Student: How does a minibinder cover the greasy side chains on the strands and helices of this DUF4440 domain-containing protein, from a Gammaproteobacteria bacterium, while accommodating the charged groups among them?

The target is: MHRSLLITLLGLLLSSAAVADWKITKDKILQVMDASDAAALERDAAAISIYLSDRFERRIEFPHKGLMAKVRLKKMEYLQMIDAGWAGIDEYSYQRDNIEIHIMPDGITGRSHSTVTENITVDGIRMTSRFREYATYAMENGRAVITEVGGHTLLGDTTPQ

The starting binder is: MPSREELLEEVKKLLKNNPFGSYQDAAFAAYVLEQIDETDDPEEIDVDDEVIQEAIDFLKENP

Tutor: It must bury nonpolar surface without stranding polar groups away from water or a partner. All structures and binding effects here are computed, not measured. Changes are always to the binder, and the partners they touch belong to the target.

Student: Take Leu8Ala with Asp49Gln. Leu8, in helix 1, rests against target Val122 and Ile125, while Asp49, in helix 3, lies near the like-charged Glu77.

Tutor: Computed binding goes down, and the binder has no reliable placement, so the start remains the working design. Shrinking leucine may cost more than easing the repulsion gains, but neither change is tested alone.

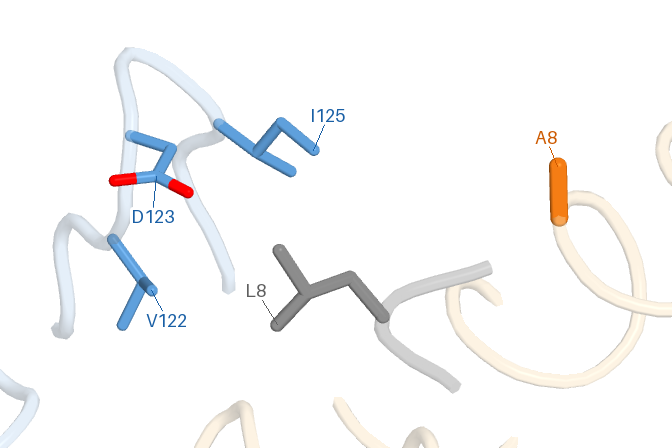
Leu8Ala overlaid on the starting pose, with the old side chain gray, the new one orange, and target Val122, Asp123 and Ile125 blue. Only one of the repeated predictions is pictured each time, with dashes for its possible hydrogen bonds; only those that persist from model to model count as bonds in the text.

Student: What about Glu44Phe with Leu59Val? Loop residue Glu44 forms a salt bridge with target Lys70, and Leu59, in helix 3, grazes Ala84.

Tutor: Predicted binding is essentially unchanged, and neither is kept. Phe44 lies against target Met68 and Lys70, and Val59 against Ala84. New nonpolar contact may offset the lost salt bridge.

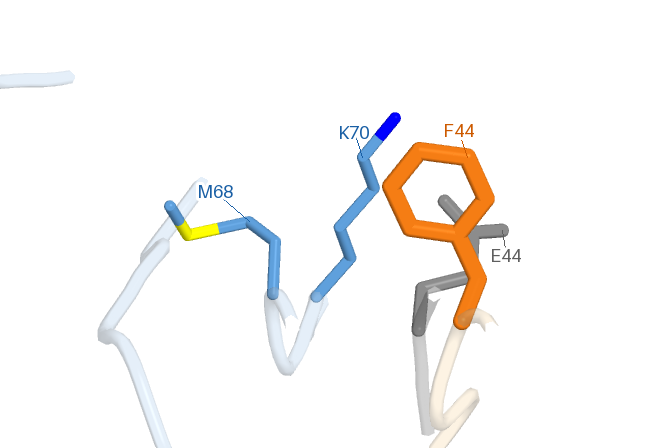
Glu44Phe beside target Met68 and Lys70.

Student: And Val11Ala with Lys16Tyr, in helix 1? Val11 only brushes target Met127, and Lys16 brushes Thr158.

Tutor: That pair comes out behind in the prediction and is dropped. The bound arrangement becomes uncertain, which such faint contacts do not explain.

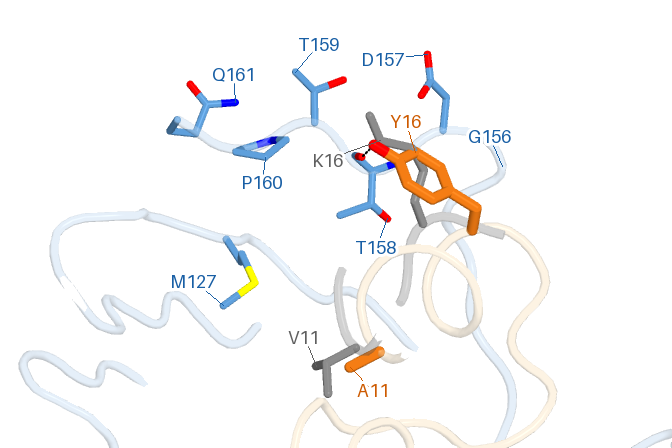
Val11Ala and Lys16Tyr with target Met127 and the stretch from Gly156 to Gln161.

Student: The next step pairs two loop changes, Phe20Leu and Glu44Leu. Phe20 covers target Ile60, Phe62 and Thr153, and Glu44 has its bridge to Lys70.

Tutor: Predicted affinity holds about level, so the working design stays. Leu20 retains target Phe62, and Leu44 merely skims Ala69. Binder Asp37 takes over from Glu38 in pairing with target Lys65 and hydrogen-bonds to His64, perhaps compensating.

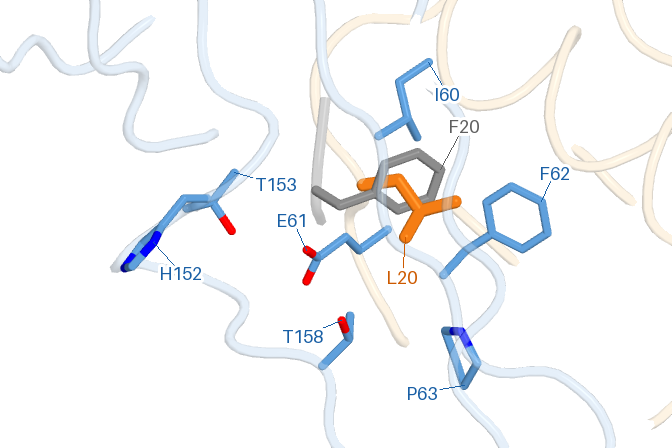
Phe20Leu near target Ile60, Phe62 and Thr153.

Student: How do Phe28Asp and Pro42Phe fare? Phe28, in helix 2, nestles against target Val71, Leu73 and Met81, while loop residue Pro42 hardly reaches Leu67.

Tutor: This variant is expected to be a weaker binder and is set aside. No dependable complex emerges. Burying a carboxylate in that greasy patch is probably costly, though losing proline could also disturb the loop.

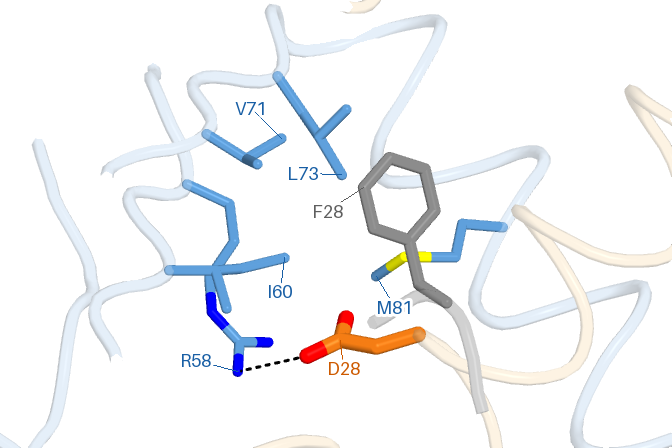
Phe28Asp with target Val71, Leu73 and Met81.

Student: Consider Leu8Phe with Tyr23Asn. Leu8 touches target Val122 and Ile125. Tyr23, in helix 2, sits among Gly85, Ile89, Ile120, Val122 and Met127, with a backbone hydrogen bond to Glu118.

Tutor: Predicted affinity decreases, the binder's position is unclear, and both are discarded. Small, polar asparagine seems a poor substitute for a ring in that nonpolar pocket, but Phe8 might also crowd its neighbours.

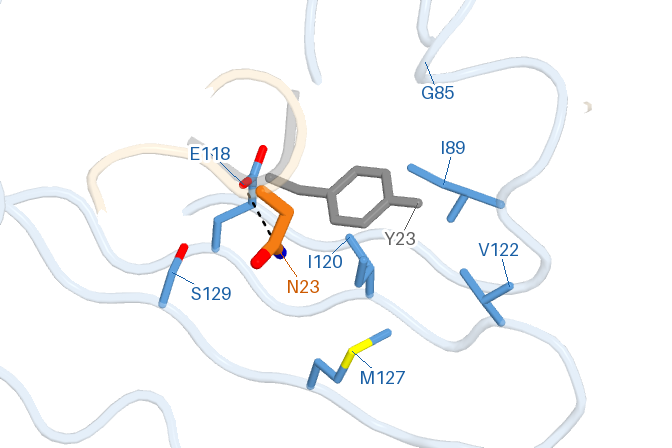
Tyr23Asn among target Ile89, Glu118, Ile120, Val122 and Met127.

Student: What does Phe20Gln do alone, replacing the ring on target Ile60, Phe62 and Thr153?

Tutor: Computed binding hardly moves, and the change is not kept. Gln20 makes only glancing contacts, including target Arg130, Phe131 and Thr153. Since the leucine variant is also tolerated, the ring apparently contributes less than its contacts suggest.

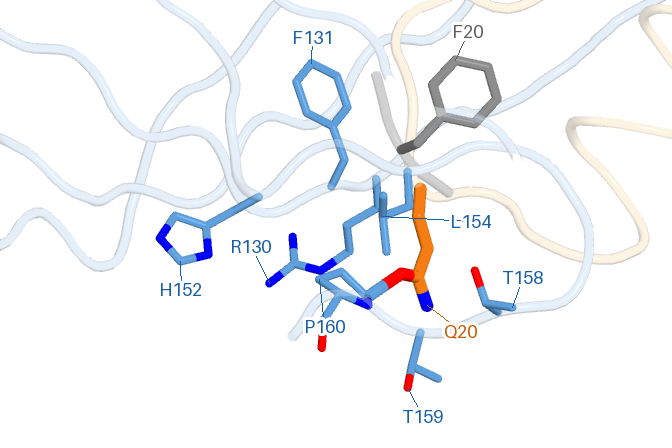
Phe20Gln near target Arg130, Phe131 and Leu154.

Student: And Asp25Pro with Pro63Asp? Asp25, in helix 2, makes a salt bridge with target Arg58 and leans on Ile60. The binder's terminal Pro63 skims Ala87 and Gly88.

Tutor: Predicted binding is reduced, with no trustworthy placement, so the working design stands. Proline removes the charge facing target Arg58 and may distort the helix, although the terminal change could contribute.

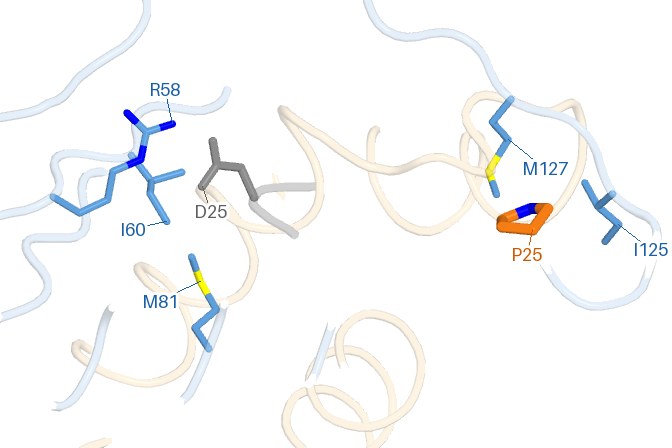
Asp25Pro overlaid on the working design's pose, near target Arg58 and Ile60.

Student: Next come Leu15Met and Gly21Leu. Leu15, in helix 1, contacts target Met127, and loop residue Gly21 hydrogen-bonds through its backbone to Ser129.

Tutor: Computed binding goes up sharply, and this becomes the working design. Met15 reaches both target Met127 and Ser129. Leu21 loses the hydrogen bond but lightly touches Ile60, Glu61, Phe62, Ser129 and Phe131. Elsewhere, binder Val47 gains contact with target Lys70, and binder Leu59 with Met81 and Ala84. Fuller nonpolar coverage of the strands may explain the gain, but neither change can be credited separately.

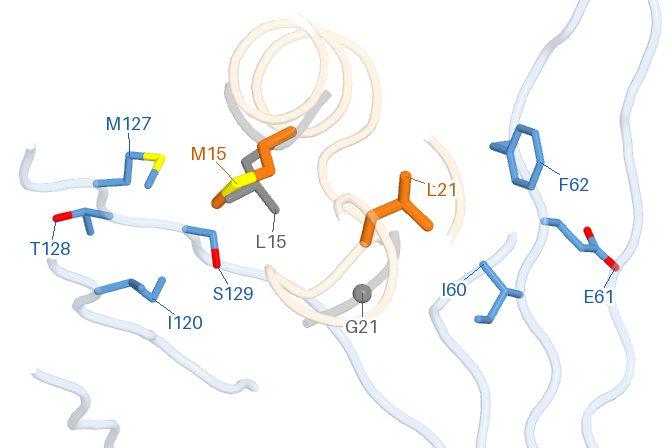
Leu15Met and Gly21Leu with target Ile60, Phe62, Met127 and Ser129.

Student: From there, what about Arg4Asn with Glu43Val? Arg4, in helix 1, forms a salt bridge with target Asp123, and loop residue Glu43 grazes Leu67.

Tutor: The pair comes out far behind in the prediction and is rejected. The complex is no longer well defined. Short, neutral asparagine cannot replace the salt bridge, a plausible cause, though the valine may share responsibility.

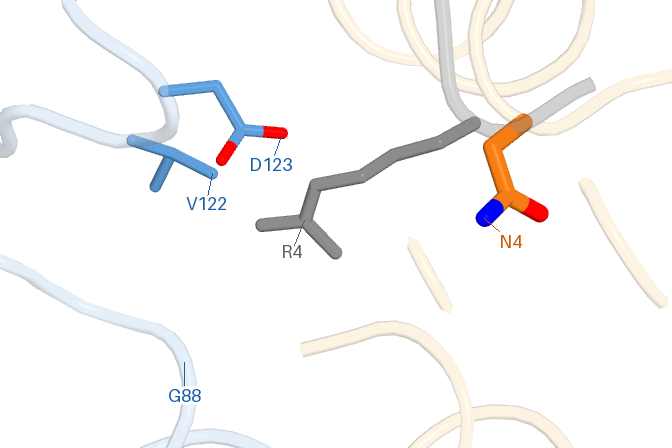
Arg4Asn near target Val122 and Asp123.

Student: How about Lys12Met with Phe20Ser? Lys12, in helix 1, lies on target Met127, and Phe20 now rests against Glu61 and His152.

Tutor: Predicted affinity increases, and both are carried forward. Met12 keeps the contact with target Met127, while Ser20 fits against Gly151 and His152. Methionine may suit a nonpolar partner better than lysine does, and serine may sit more easily in the loop. Their shares are unknown. The gain comes despite binder Glu44 losing its bridge to target Lys70.

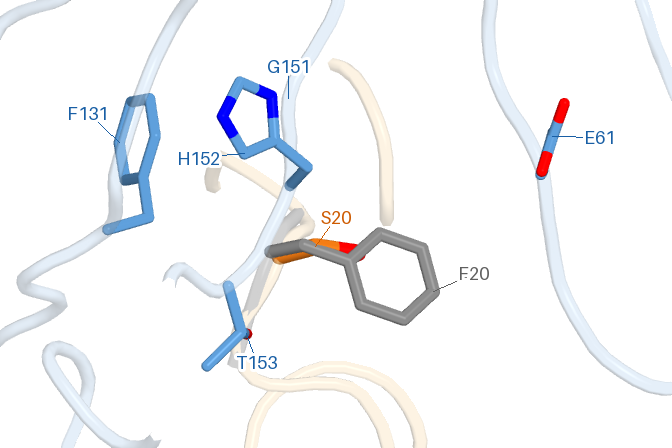
Phe20Ser beside target Glu61, Gly151 and His152.

Student: What happens with Ala27Lys? That alanine, in helix 2, has no consistent target contact.

Tutor: Predicted binding is improved, so Lys27 joins the working design. It just reaches target Gly85 and Gly88, while binder Gln24 trades packing against target Ile82 for a hydrogen bond to its backbone. The positive charge may suit the carbonyls near the end of that target helix.

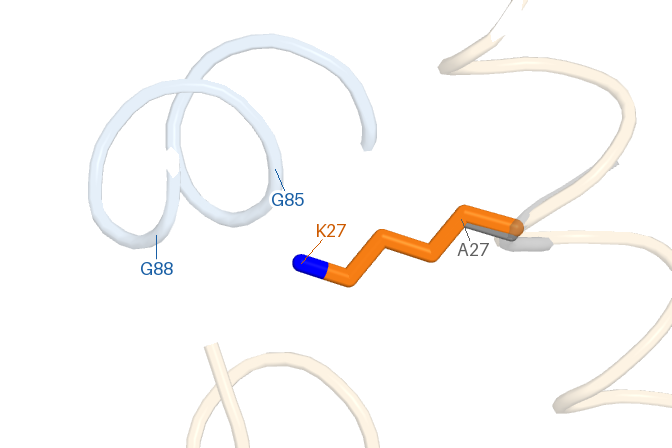
Ala27Lys near target Gly85 and Gly88.

Student: And Ile36Lys with Lys60Glu? Loop residue Ile36 brushes target His64, and Lys60, in helix 3, lies along Gln80.

Tutor: Computed binding goes down, and neither is kept. Lys36 settles against target His64 and Glu60 shifts to Ala84. Binder Tyr23 loses its bond to target Glu118, and binder Phe28 its contact with Ile60, so the altered charges may unsettle the central fit.

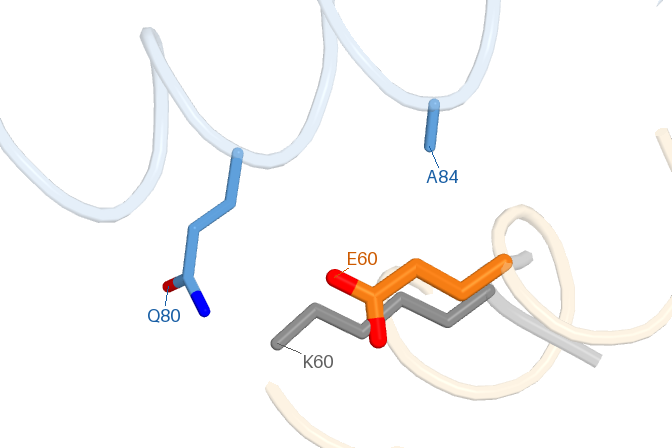
Lys60Glu beside target Gln80 and Ala84.

Student: Take Tyr23Phe with Leu33Ile, both in helix 2. Tyr23 occupies the pocket of target Ile89, Ile120, Val122 and Met127, and Leu33 meets Phe62 and His64.

Tutor: Predicted affinity is about the same, and the working design stays. Both replacements keep those partners, and the backbone bond to target Glu118 survives. The ring therefore seems to matter more than the hydroxyl.

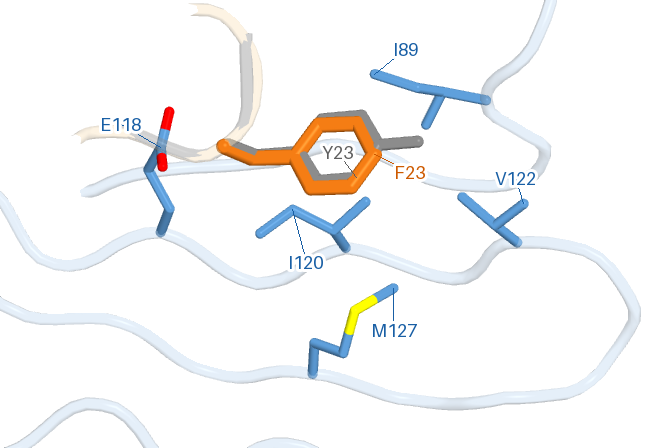
Tyr23Phe among target Ile89, Glu118, Ile120, Val122 and Met127.

Student: What about Leu33Ile alone, at that contact with target Phe62 and His64?

Tutor: Predicted binding is again effectively unchanged, so leucine remains. Isoleucine touches the same pair, suggesting that either shape serves and that the previous step hides no cancelling effects.

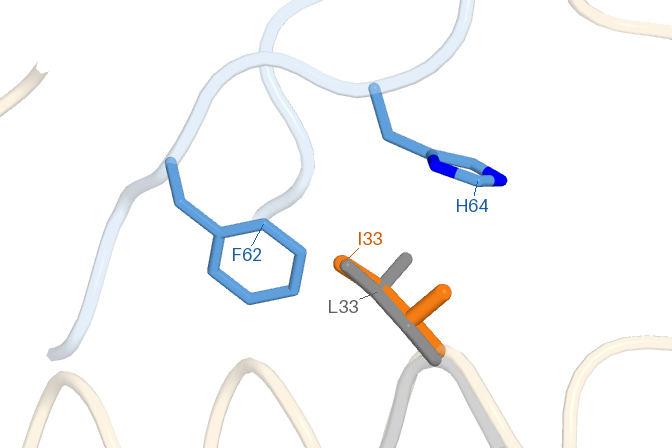
Leu33Ile beside target Phe62 and His64.

Student: Now Pro19Gly comes with Lys60Glu. Loop residue Pro19 skims target Arg130 and Phe131, and Lys60 contacts Gln80.

Tutor: This is expected to be a much weaker binder, and it is dropped. Gly19 grazes target Phe131, and Glu60 again moves to Ala84. Binder Phe28 and Leu59 lose target Ile60 and Met81, respectively. A looser loop and a reversed charge may both contribute.

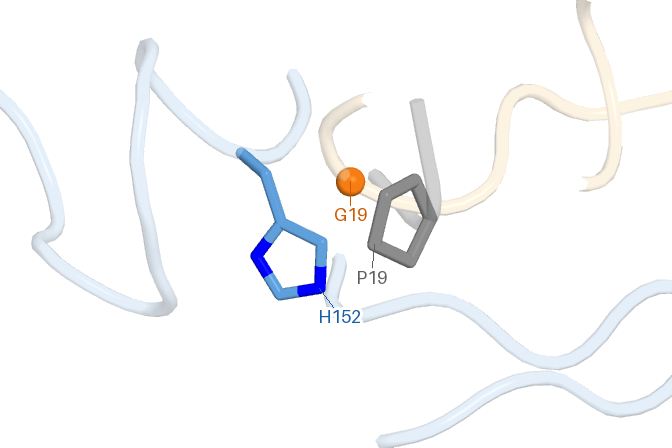
Pro19Gly with target His152.

Student: And Pro19Gly by itself, replacing that light touch on target Arg130 and Phe131?

Tutor: Predicted affinity decreases, though less steeply, and proline stays. Gly19 has faint contacts with target Phe131, His152 and Thr153. Proline probably helps by restraining the loop, which glycine cannot do. The larger drop in the paired step suggests that Lys60Glu carries its own cost.

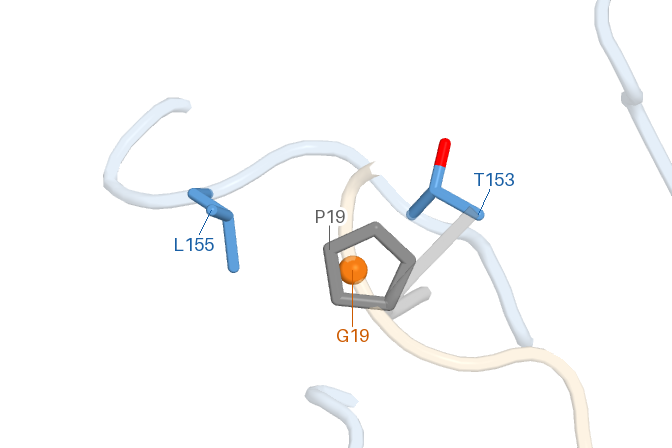
Pro19Gly with target Thr153 and Leu155.

Student: How do Asn18Gln and Leu59Phe fare? Loop residue Asn18 touches the target's Pro63, and Leu59, in helix 3, now fits against Met81, Ala84 and Gly85.

Tutor: Computed binding goes down a long way, and both are discarded. Gln18 keeps its partner, but Phe59 manages only slight contact with target Ala84. The rigid ring may fit that helix surface poorly, although its effect is not isolated.

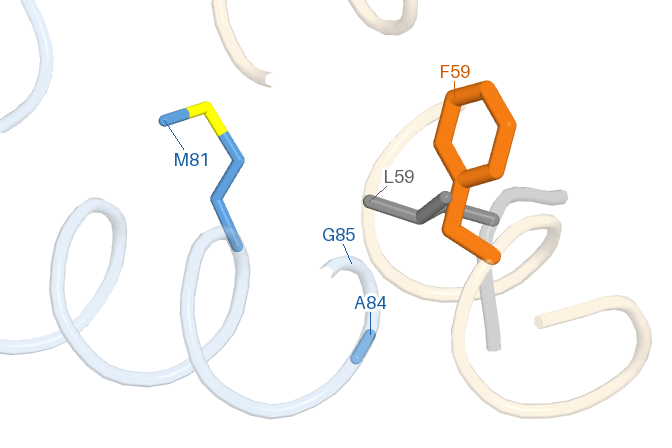
Leu59Phe near target Met81, Ala84 and Gly85.

Student: What about Gln24Ala? Gln24, in helix 2, hydrogen-bonds to the backbone of target Ile82 and lies against Gly85.

Tutor: It comes out behind in the prediction, so glutamine is retained. Ala24 only brushes target Met81 and Gly85. A methyl group has neither the amide's reach nor its hydrogen bond, which probably explains the loss.

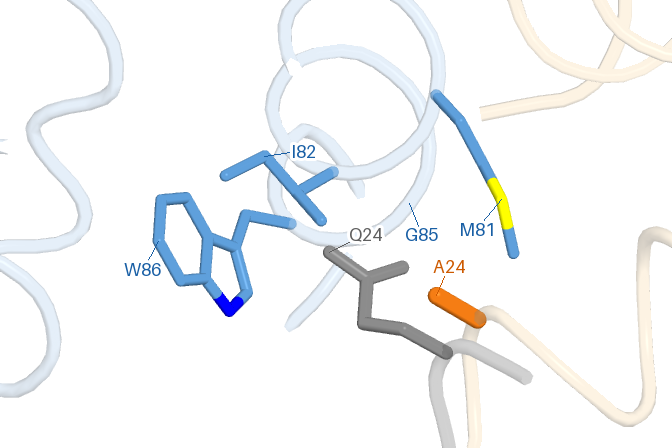
Gln24Ala near target Met81, Ile82, Gly85 and Trp86.

Student: Which design is best overall?

Tutor: The one carrying Lys12Met, Leu15Met, Phe20Ser, Gly21Leu and Ala27Lys. It is expected to be a far stronger binder than the start, and its interface is confidently modelled.

Its sequence is: MPSREELLEEVMKLMKNNPSLSYQDAKFAAYVLEQIDETDDPEEIDVDDEVIQEAIDFLKENP

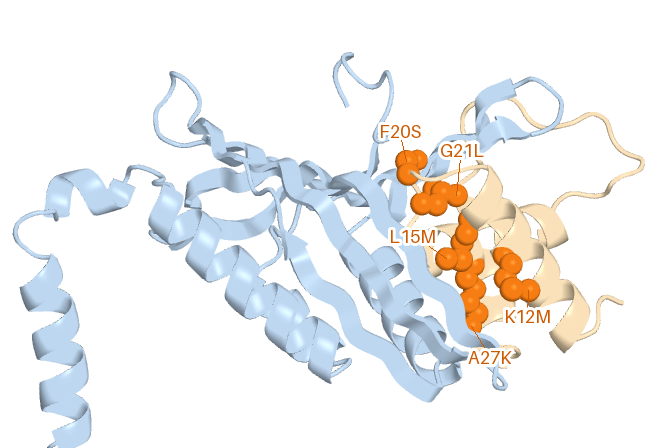
The whole final complex, with the target pale blue, the binder pale orange and side chains that differ from the start as orange spheres.

Student: So what does this target want from a binder?

Tutor: The predictions favor a nonpolar centre built on helix 2. Binder position 23 takes tyrosine or phenylalanine against target Ile89, Ile120, Val122 and Met127. Binder Phe28 covers target Ile60, Val71, Leu73 and Met81, and position 33 accepts leucine or isoleucine against target Phe62. Around these, the favored binder has Met12 and Met15 on target Met127, Leu21 in the loop and Leu59 against the target helix, though most of that evidence comes from paired changes.

It also keeps salt bridges from binder Arg4 and Asp25 to target Asp123 and Arg58, respectively. Single changes support the binder's Gln24 for its hydrogen bond, Lys27 near the target helix and Pro19, probably for stiffness. Binder positions 20 and 44 look tolerant.

The predictions argue against glycine at binder position 19, alanine at 24 and glutamate at 60. Less certainly, they discourage small polar residues in place of the central rings, proline at 25, a bulky ring at 59 and giving up the charge of Arg4.